Researcher: The starting design is a nanobody against an HTH MarR-type domain-containing protein from Bacillales.

Target: MHTAEFARLLDLIVKDYQTHMEEELAPTLTTSQLTVLELLEQQGNLKPSDLIPFLSTTPAAVTMLLDRMERGELIRRDRDENDRRNVWVSITDKGQSEVRRGIEVRNAYLSGVLNRISSHNQQLLVFLLGKISGTK

Starting nanobody: QVQLVESGGGLVQPGGSLRLSCAASGFTLRRLYNYWVRQAPGKGPEWLSHMEARSGNTKYTDSVKGRFTISRDNAKNTLYLQMNSLKPDDTAVYYCVAFLLGGFGYSYWGQGTQVTVSS

Structure prediction before any mutation:
């Protein structure tokens, strides 16, 4: 009964959000780069393999993304002194400035969208979306 | 497998205490934001408290501040909610939730545990 309307609304919201983020982050940041920076802020230093599940992509694509981010000075990569097979990715000062800008852009947009409904309904919306997104 | 399991709910008299536990398996709670959420009969969900990823900093909603305490045992990979001075209004199903902030990764939800505060 509700699946067709839910699909339509989901597509509209997601597309509008993605378009907004792409436009406002450019030219210095992409959404994939923002994801990496946020993960580093929340998790601390990570290995490239730690990023693969969150980016839903291949190891080669992660390597290319990190190469671009390092050239842009958003991250740095260092080999582990005790195990040179391990490479650690860390956020730079420039990366920290860019992640903060990206979060501000996202929060401004989402606050505008969510302010269309009451605080009570915002809590309900997040709760229900959490339940249907689930643990797999 | 990956799961969160709540326990410690039950029937308690007003003014009493309960300690809820939320045991995680298949992932590390410390790496995620950890939340307690409750849903009372006929009411919407209320996000009560959270513990930040890595830092362990805590926040509480006003309705439980001073009465409830969130904590985590990293060695046991278990989140707790100590509930003191319980009131009938605290009657609800309590859920633990873990996720990263931002639009990535899965969220992990427990099945819920019932807390009933009644004479």
């Amino acid at each position: 009964m509700h699946t067709a309307e839910f699909a339509r609304l989901l597509d509209l919201i997601v597309k509008d959000y993605q378009t907004h983020m792409e436009e406002e982050l450019a030219p210095t940041l992409t959404t994939s780069q923002l994801t990496v920076l946020e993960l580093l802020e929340q998790q601390g230093n990570l290995k490239p393999s730690d990023l693969i599940p969150f980016l839903s992509t291949t190891p080669a694509a992660v390597t290319m993304l990190l190469d671009r981010m390092e050239r842009g000075e958003l991250i740095r990569r260092d080999r582990d002194e005790n195990d040179r097979r391990n490479v650690w990715v860390s956020i730079t000062d420039k990366g920290q400035s860019e992640v903060r800008r990206g979060i501000e852009v996202r929060n401004a947009y989402l606050s505008g969208v969510l302010n269309r409904i009451s605080s009570h309904n915002q809590q309900l919306l997040v709760f229900l979306l959490g339940k249907i997104s689930g643990t797999k | 497998q990956v799961q969160l399991v709540e326990s410690g709910g039950g029937l308690v008299q007003p003014g009493g205490s309960l300690r809820l536990s939320c045991a995680a398996s298949g992932f590390t709670l410390r790496r995620l934001y950890n939340y307690w959420v409750r849903q009372a009969p006929g009411k919407g969900p209320e996000w009560l408290s959270h513990m930040e990823a890595r830092s362990g900093n805590t926040k509480y909603t006003d309705s439980v501040k001073g009465r409830f305490t969130i904590s985590r045992d990293n060695a046991k990979n278990t989140l707790y909610l100590q509930m003191n001075s319980l009131k009938p209004d605290d009657t609800a199903v309590y859920y633990c939730v873990a996720f990263l902030l931002g639009g990535f990764g899965y969220s992990y939800w427990g099945q819920g545990t019932q807390v009933t505060v009644s004479s």

With each chain numbered sequentially, not by an antibody scheme, how does it sit?

Modeller: The structures, and every gain, loss or tie in binding, are computed rather than measured. The binder's framework residues V37, Q39, P45, W47, Y95 and W109 gather around target F127, with W47 also hydrogen bonding to target Q123 and W109 to the backbone of target G130. Binder R31, R54, L100 and L101 meet the patch around target Q42 and Q43. In CDR3, F104 lies against target T35, E38 and L39, while S107 and Y108 engage the target's C-terminal end. Each mutant is compared with the reference, meaning the best design so far.

Researcher: Does R31L with R54Y weaken or strengthen the grip?

Modeller: It is predicted to weaken it. R31 in CDR1 hydrogen bonds to target Q43, and R54 in CDR2 rests against target Q42 and Q43. The mutant has no reliable pose. Leucine's side chain cannot hydrogen bond, but either substitution could be responsible.

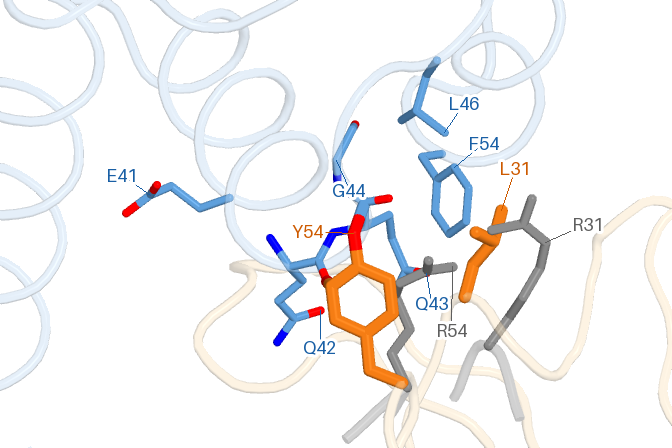
R31L and R54Y near target Q42 and Q43, with old side chains gray, new ones orange and target residues blue. Here and below, any dashes link polar atoms that lie close in one sampled model; a bond that most other predictions lack is treated as absent in the text.

Researcher: Is the binder improved by L100V with Y106W?

Modeller: It appears not; predicted binding worsens. In CDR3, L100 contacts target Q43 and F54, while Y106 grazes target K136. Valine may reach too short or tryptophan crowd the loop, but the mutant's placement is uncertain.

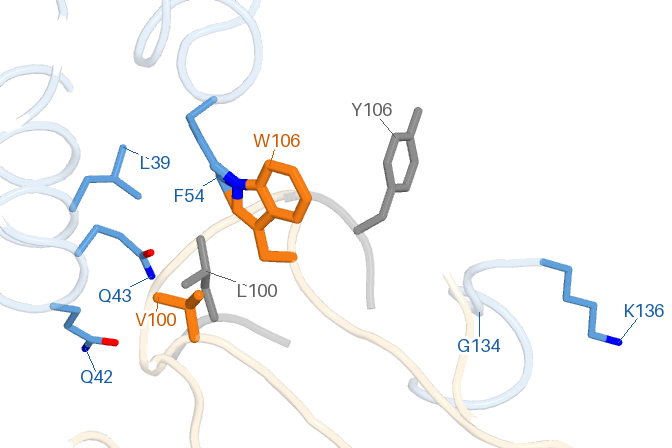
L100V and Y106W with target Q43, F54 and K136.

Researcher: Does Y108H represent an improvement?

Modeller: No, a predicted regression. Binder Y108 leans on target T135. The smaller, more polar histidine may cover it less well, though no trustworthy pose confirms that.

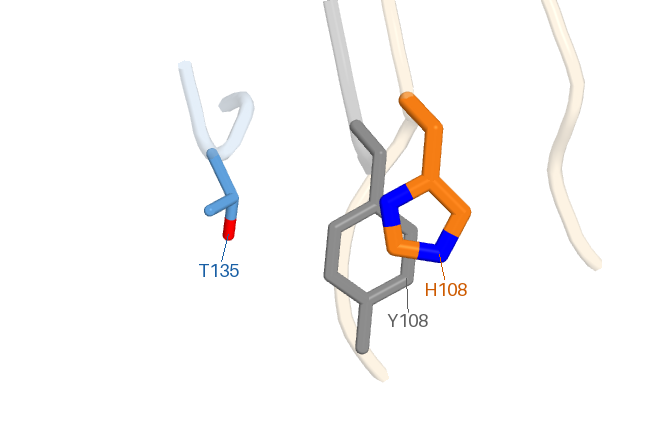
Y108H beside target T135.

Researcher: Does S107N loosen or tighten the hold?

Modeller: It tightens the predicted hold and becomes the reference. Serine hydrogen bonds to target S133 and, through its backbone, T135. Asparagine keeps both partners, adds a hydrogen bond to the backbone of target G130 and touches G134, plausibly because its amide reaches farther. Elsewhere, binder L100 gains target L39, and F104 leaves target T35, E38 and L39 for L55 and a backbone hydrogen bond with F54.

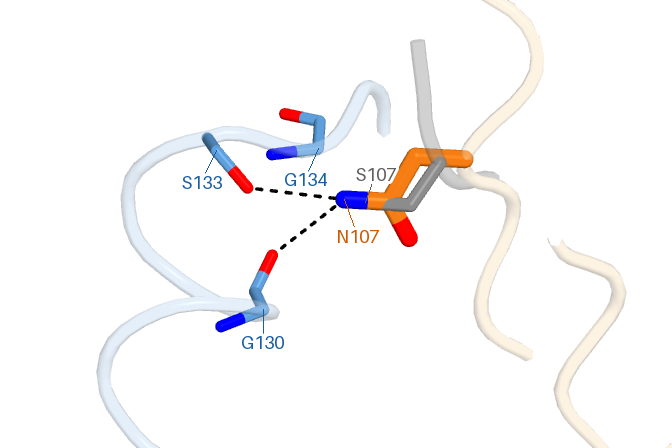
S107N with target G130, S133 and G134.

Researcher: Is this reference improved by F104E with Y106F?

Modeller: It appears not; modelled binding is far worse. Binder F104 and Y106 lie against target L55 and F54 respectively, and the mutant cannot be placed with confidence. A negative charge may suit that hydrophobic surface poorly, though losing the tyrosine hydroxyl could also matter.

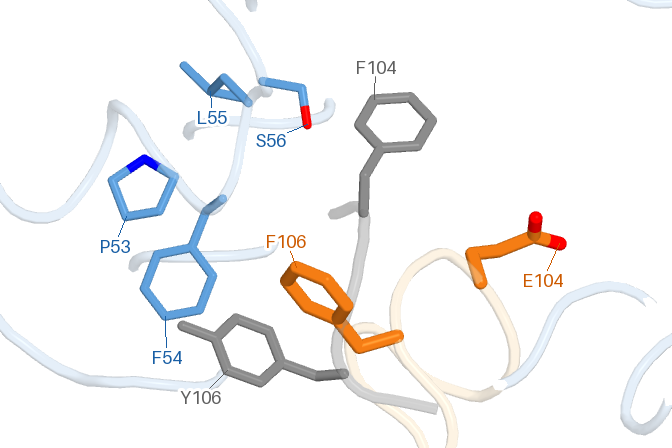
F104E and Y106F laid onto the earlier pose, near target F54 and L55.

Researcher: Is R31K with Y108V a step forward?

Modeller: No, a large predicted step back, with no dependable pose. Lysine may not reproduce arginine's hydrogen bonding to target Q43, and valine offers target T135 less surface than tyrosine does. Their effects cannot be separated.

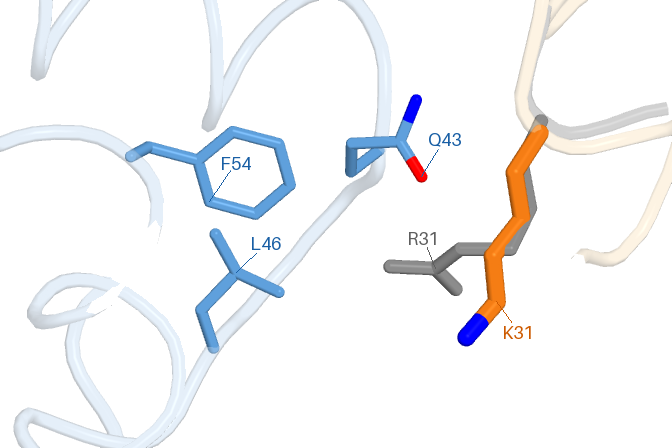
R31K near target Q43, L46 and F54.

Researcher: Does N107H weaken or strengthen the grip?

Modeller: It greatly weakens the predicted grip, leaving the pose unresolved. Asparagine hydrogen bonds to target G130, S133 and T135. Since serine also fits, I infer that this site takes small polar groups more readily than a rigid ring.

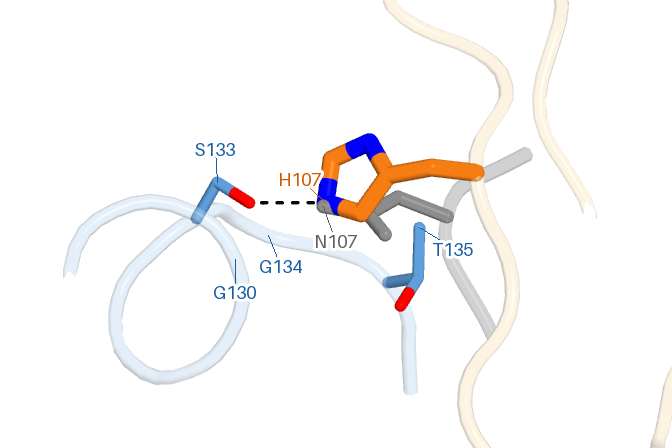
N107H with target G130, S133, G134 and T135.

Researcher: Does L100M improve the binder?

Modeller: Apparently not; computed binding worsens. Methionine keeps target F54 but trades L39 for Q43. Binder F104 loses target L55 and its backbone bond with F54, gaining T35, and binder Y108 loses target T135. The cost may lie in these wider shifts.

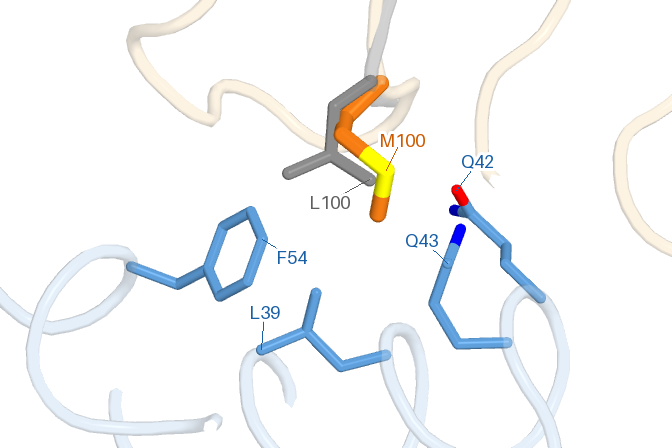
L100M among target L39, Q43 and F54.

Researcher: Does the A53D mutant bind better?

Modeller: No, it is predicted to bind far worse. A53 in CDR2 only brushes target Q42, and the mutant has no credible pose, so the contacts do not explain the drop. A charge may be hard to accommodate there.

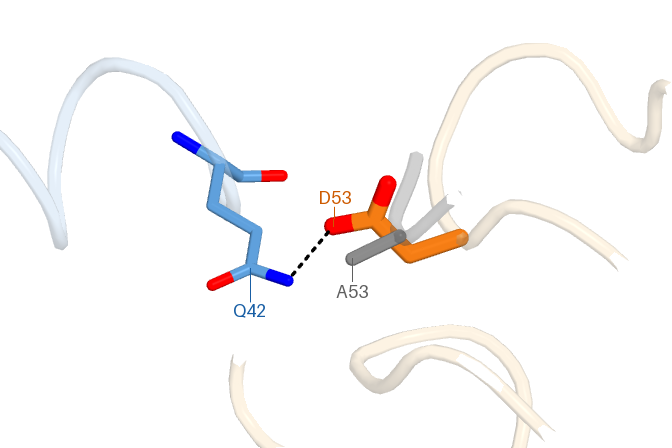
A53D beside target Q42.

Researcher: Which way does G103L move the grip?

Modeller: It weakens it in the prediction. G103 in CDR3 skims target T35, L39 and F54. Leucine's placement is uncertain; the loop may need glycine's small size or backbone freedom.

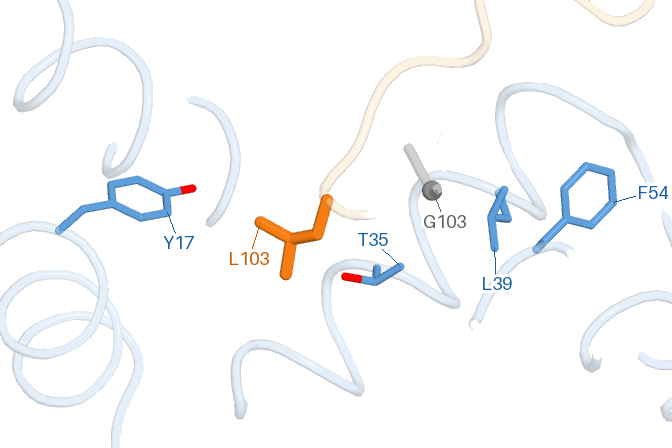
G103L laid onto the earlier pose, near target T35, L39 and F54.

Researcher: Is the binder improved by F104G?

Modeller: It appears not; predicted binding falls. Glycine keeps the backbone hydrogen bond with target F54 but loses the contact with L55. That suggests a side chain contributes here, through contact or by steadying the loop.

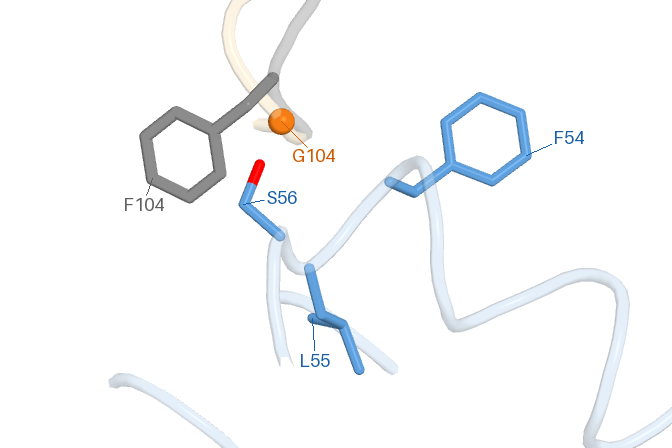
F104G with target F54, L55 and S56.

Researcher: Does L101G with G103V represent an improvement?

Modeller: No, a large computed regression, without a clear pose. Both original residues make only light contact, L101 with target E38 and Q42. Valine may disturb position 103 as leucine seems to, while glycine at 101 could slacken the loop.

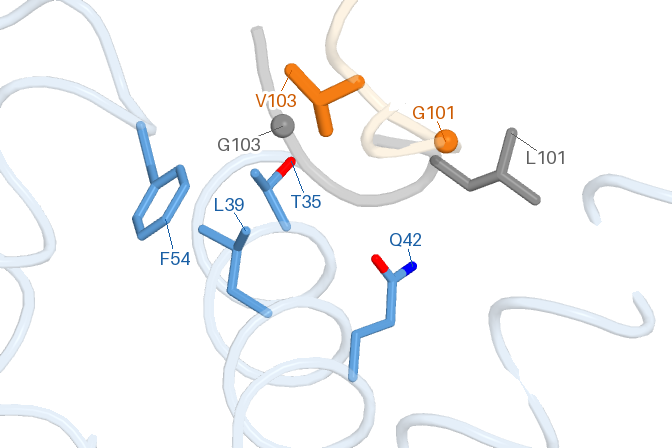
L101G and G103V laid onto the earlier pose, near target L39, Q42 and F54.

Researcher: Does G102R with Y108F loosen or tighten the hold?

Modeller: It is predicted to loosen it sharply. Binder G102 sits at the edge of contact with target E38, L39 and Q42, and Y108 rests on target T135. Arginine may be too bulky, or the tyrosine hydroxyl missed; no reliable pose settles it.

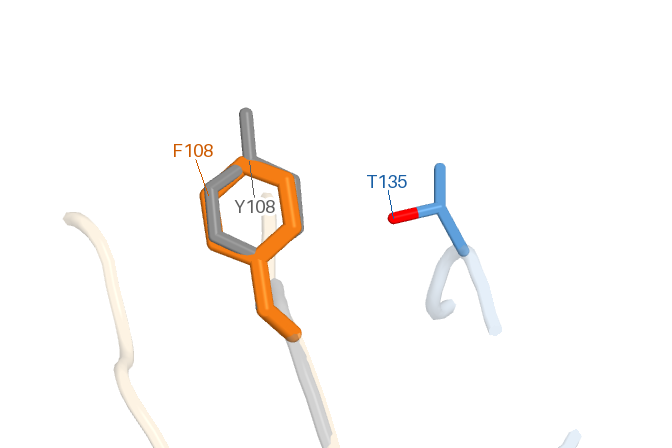
Y108F laid onto the earlier pose, beside target T135.

Researcher: Is the binder improved by G102A?

Modeller: It appears so, by a large predicted margin, and this mutant becomes the reference, retaining N107. Alanine nestles against target E38 and L39, which glycine only grazes. Its methyl probably fills a small gap against that helix. The gain comes even though binder L100 loses target L39 and Y106 loses target F54.

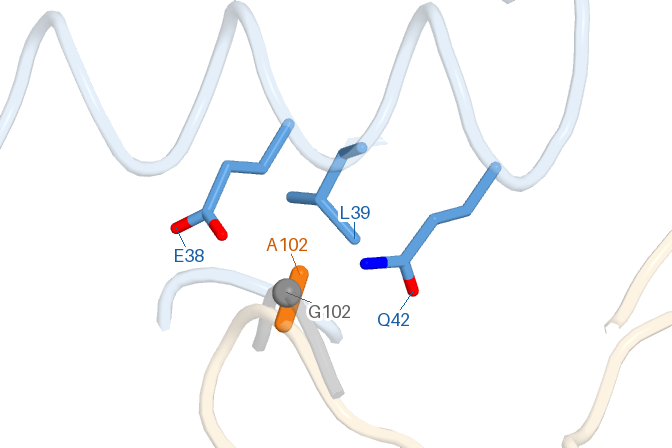
G102A with target E38, L39 and Q42.

Researcher: Is Y33F with L101A an advance?

Modeller: No, a modelled regression. CDR1 position 33 still contacts target Q42, while alanine at 101 brushes Q42 but no longer target E38. Binder L100 and Y106 regain target L39 and F54 respectively, so the contacts offer little explanation. Either the lost hydroxyl or the lost leucine bulk could matter.

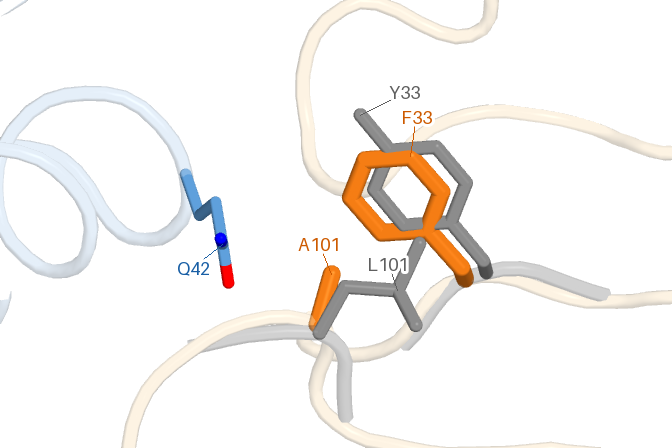
Y33F and L101A around target Q42.

Researcher: Does G103K with Y108M weaken or strengthen the grip?

Modeller: It weakens the predicted grip severely, and the pose is uncertain. Lysine puts a long, charged chain where glycine skirts target T35, L39 and F54, and methionine replaces the ring against target T135. Both positions also fare poorly when substituted alone, so either may contribute.

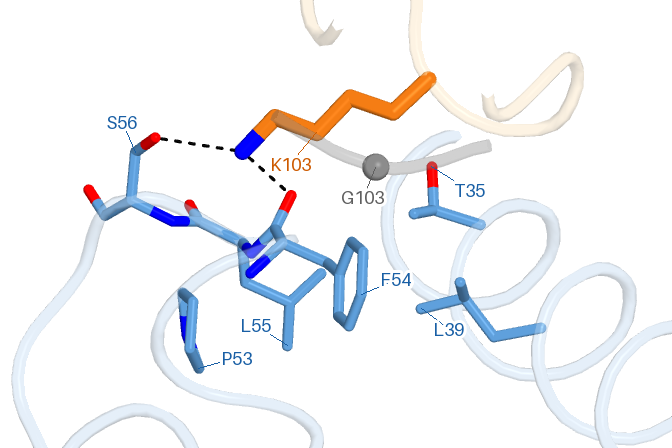
G103K near target T35, L39 and F54.

Researcher: With A102 present, does L100M improve the binder?

Modeller: It appears not; predicted binding is essentially unchanged, and the reference keeps leucine. Methionine retains target F54 and adds Q43, this time without losses elsewhere. Its effect seems to depend on the surrounding loop.

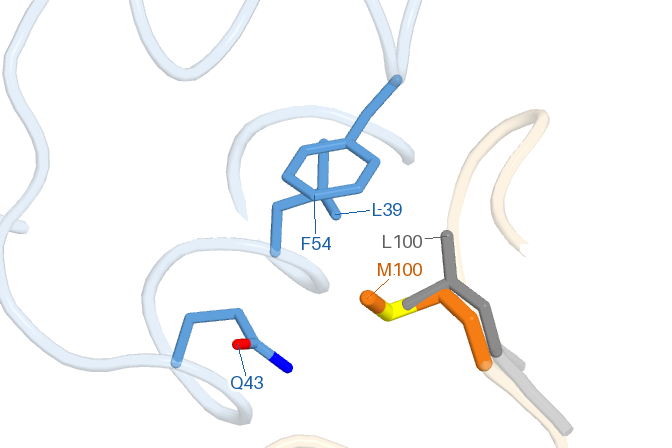
L100M with target L39, Q43 and F54.

Researcher: Does F104R with Y106P represent an improvement?

Modeller: Yes, a predicted improvement, and both are kept. Arginine preserves the backbone bond with target F54 and exchanges phenylalanine's packing against L55 and S56 for a hydrogen bond to S56. Proline gives up tyrosine's contact with target T135 and finds no lasting partner. Arginine may suit the serine hydroxyl and proline may stiffen CDR3, but neither can be credited alone.

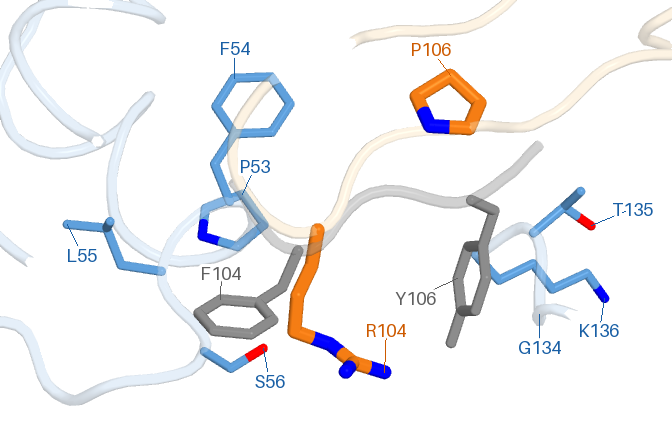
F104R and Y106P with target F54, S56 and T135.

Researcher: Which design is best overall?

Modeller: The one carrying G102A, F104R, Y106P and S107N. It is predicted to bind far better than the start, with a confidently modelled interface.

Final design: QVQLVESGGGLVQPGGSLRLSCAASGFTLRRLYNYWVRQAPGKGPEWLSHMEARSGNTKYTDSVKGRFTISRDNAKNTLYLQMNSLKPDDTAVYYCVAFLLAGRGPNYWGQGTQVTVSS

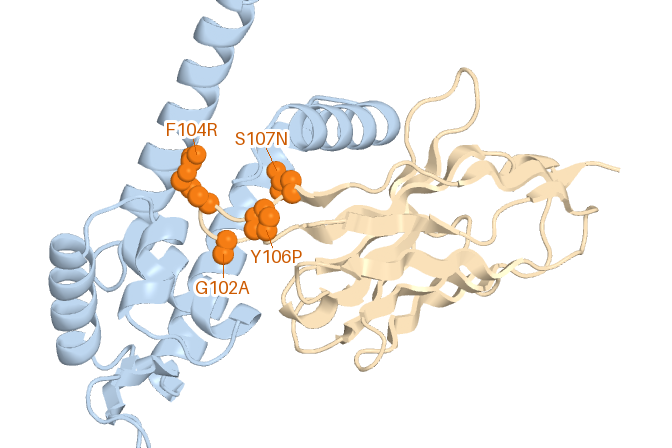
The final complex, target pale blue and binder pale orange, with side chains that differ from the start as orange spheres.

Researcher: What does this target want from a binder?

Modeller: The predictions favor a hydrophobic framework cradle of V37, P45, W47 and W109 around target F127, although no mutant probes it. Binder R31, Y33, R54 and the backbone of L101 engage the target's Q42 and Q43 patch through hydrogen bonds and packing.

In CDR3, they favor leucine at 100 against target F54, with methionine tolerated in one setting, alanine at 102 against target E38 and L39, glycine at 103, and asparagine at 107 bonding to target S133. Position 104 does best with a backbone bond to target F54 plus a side chain reaching the neighboring residues, here arginine accompanied by proline at 106.

They disfavor bulk at 103, glycine at 104, aspartate at 53, and histidine at 107 or 108. Glutamate at 104, arginine at 102 and replacing R31, R54 or L101 also look risky, though that evidence comes only from paired substitutions.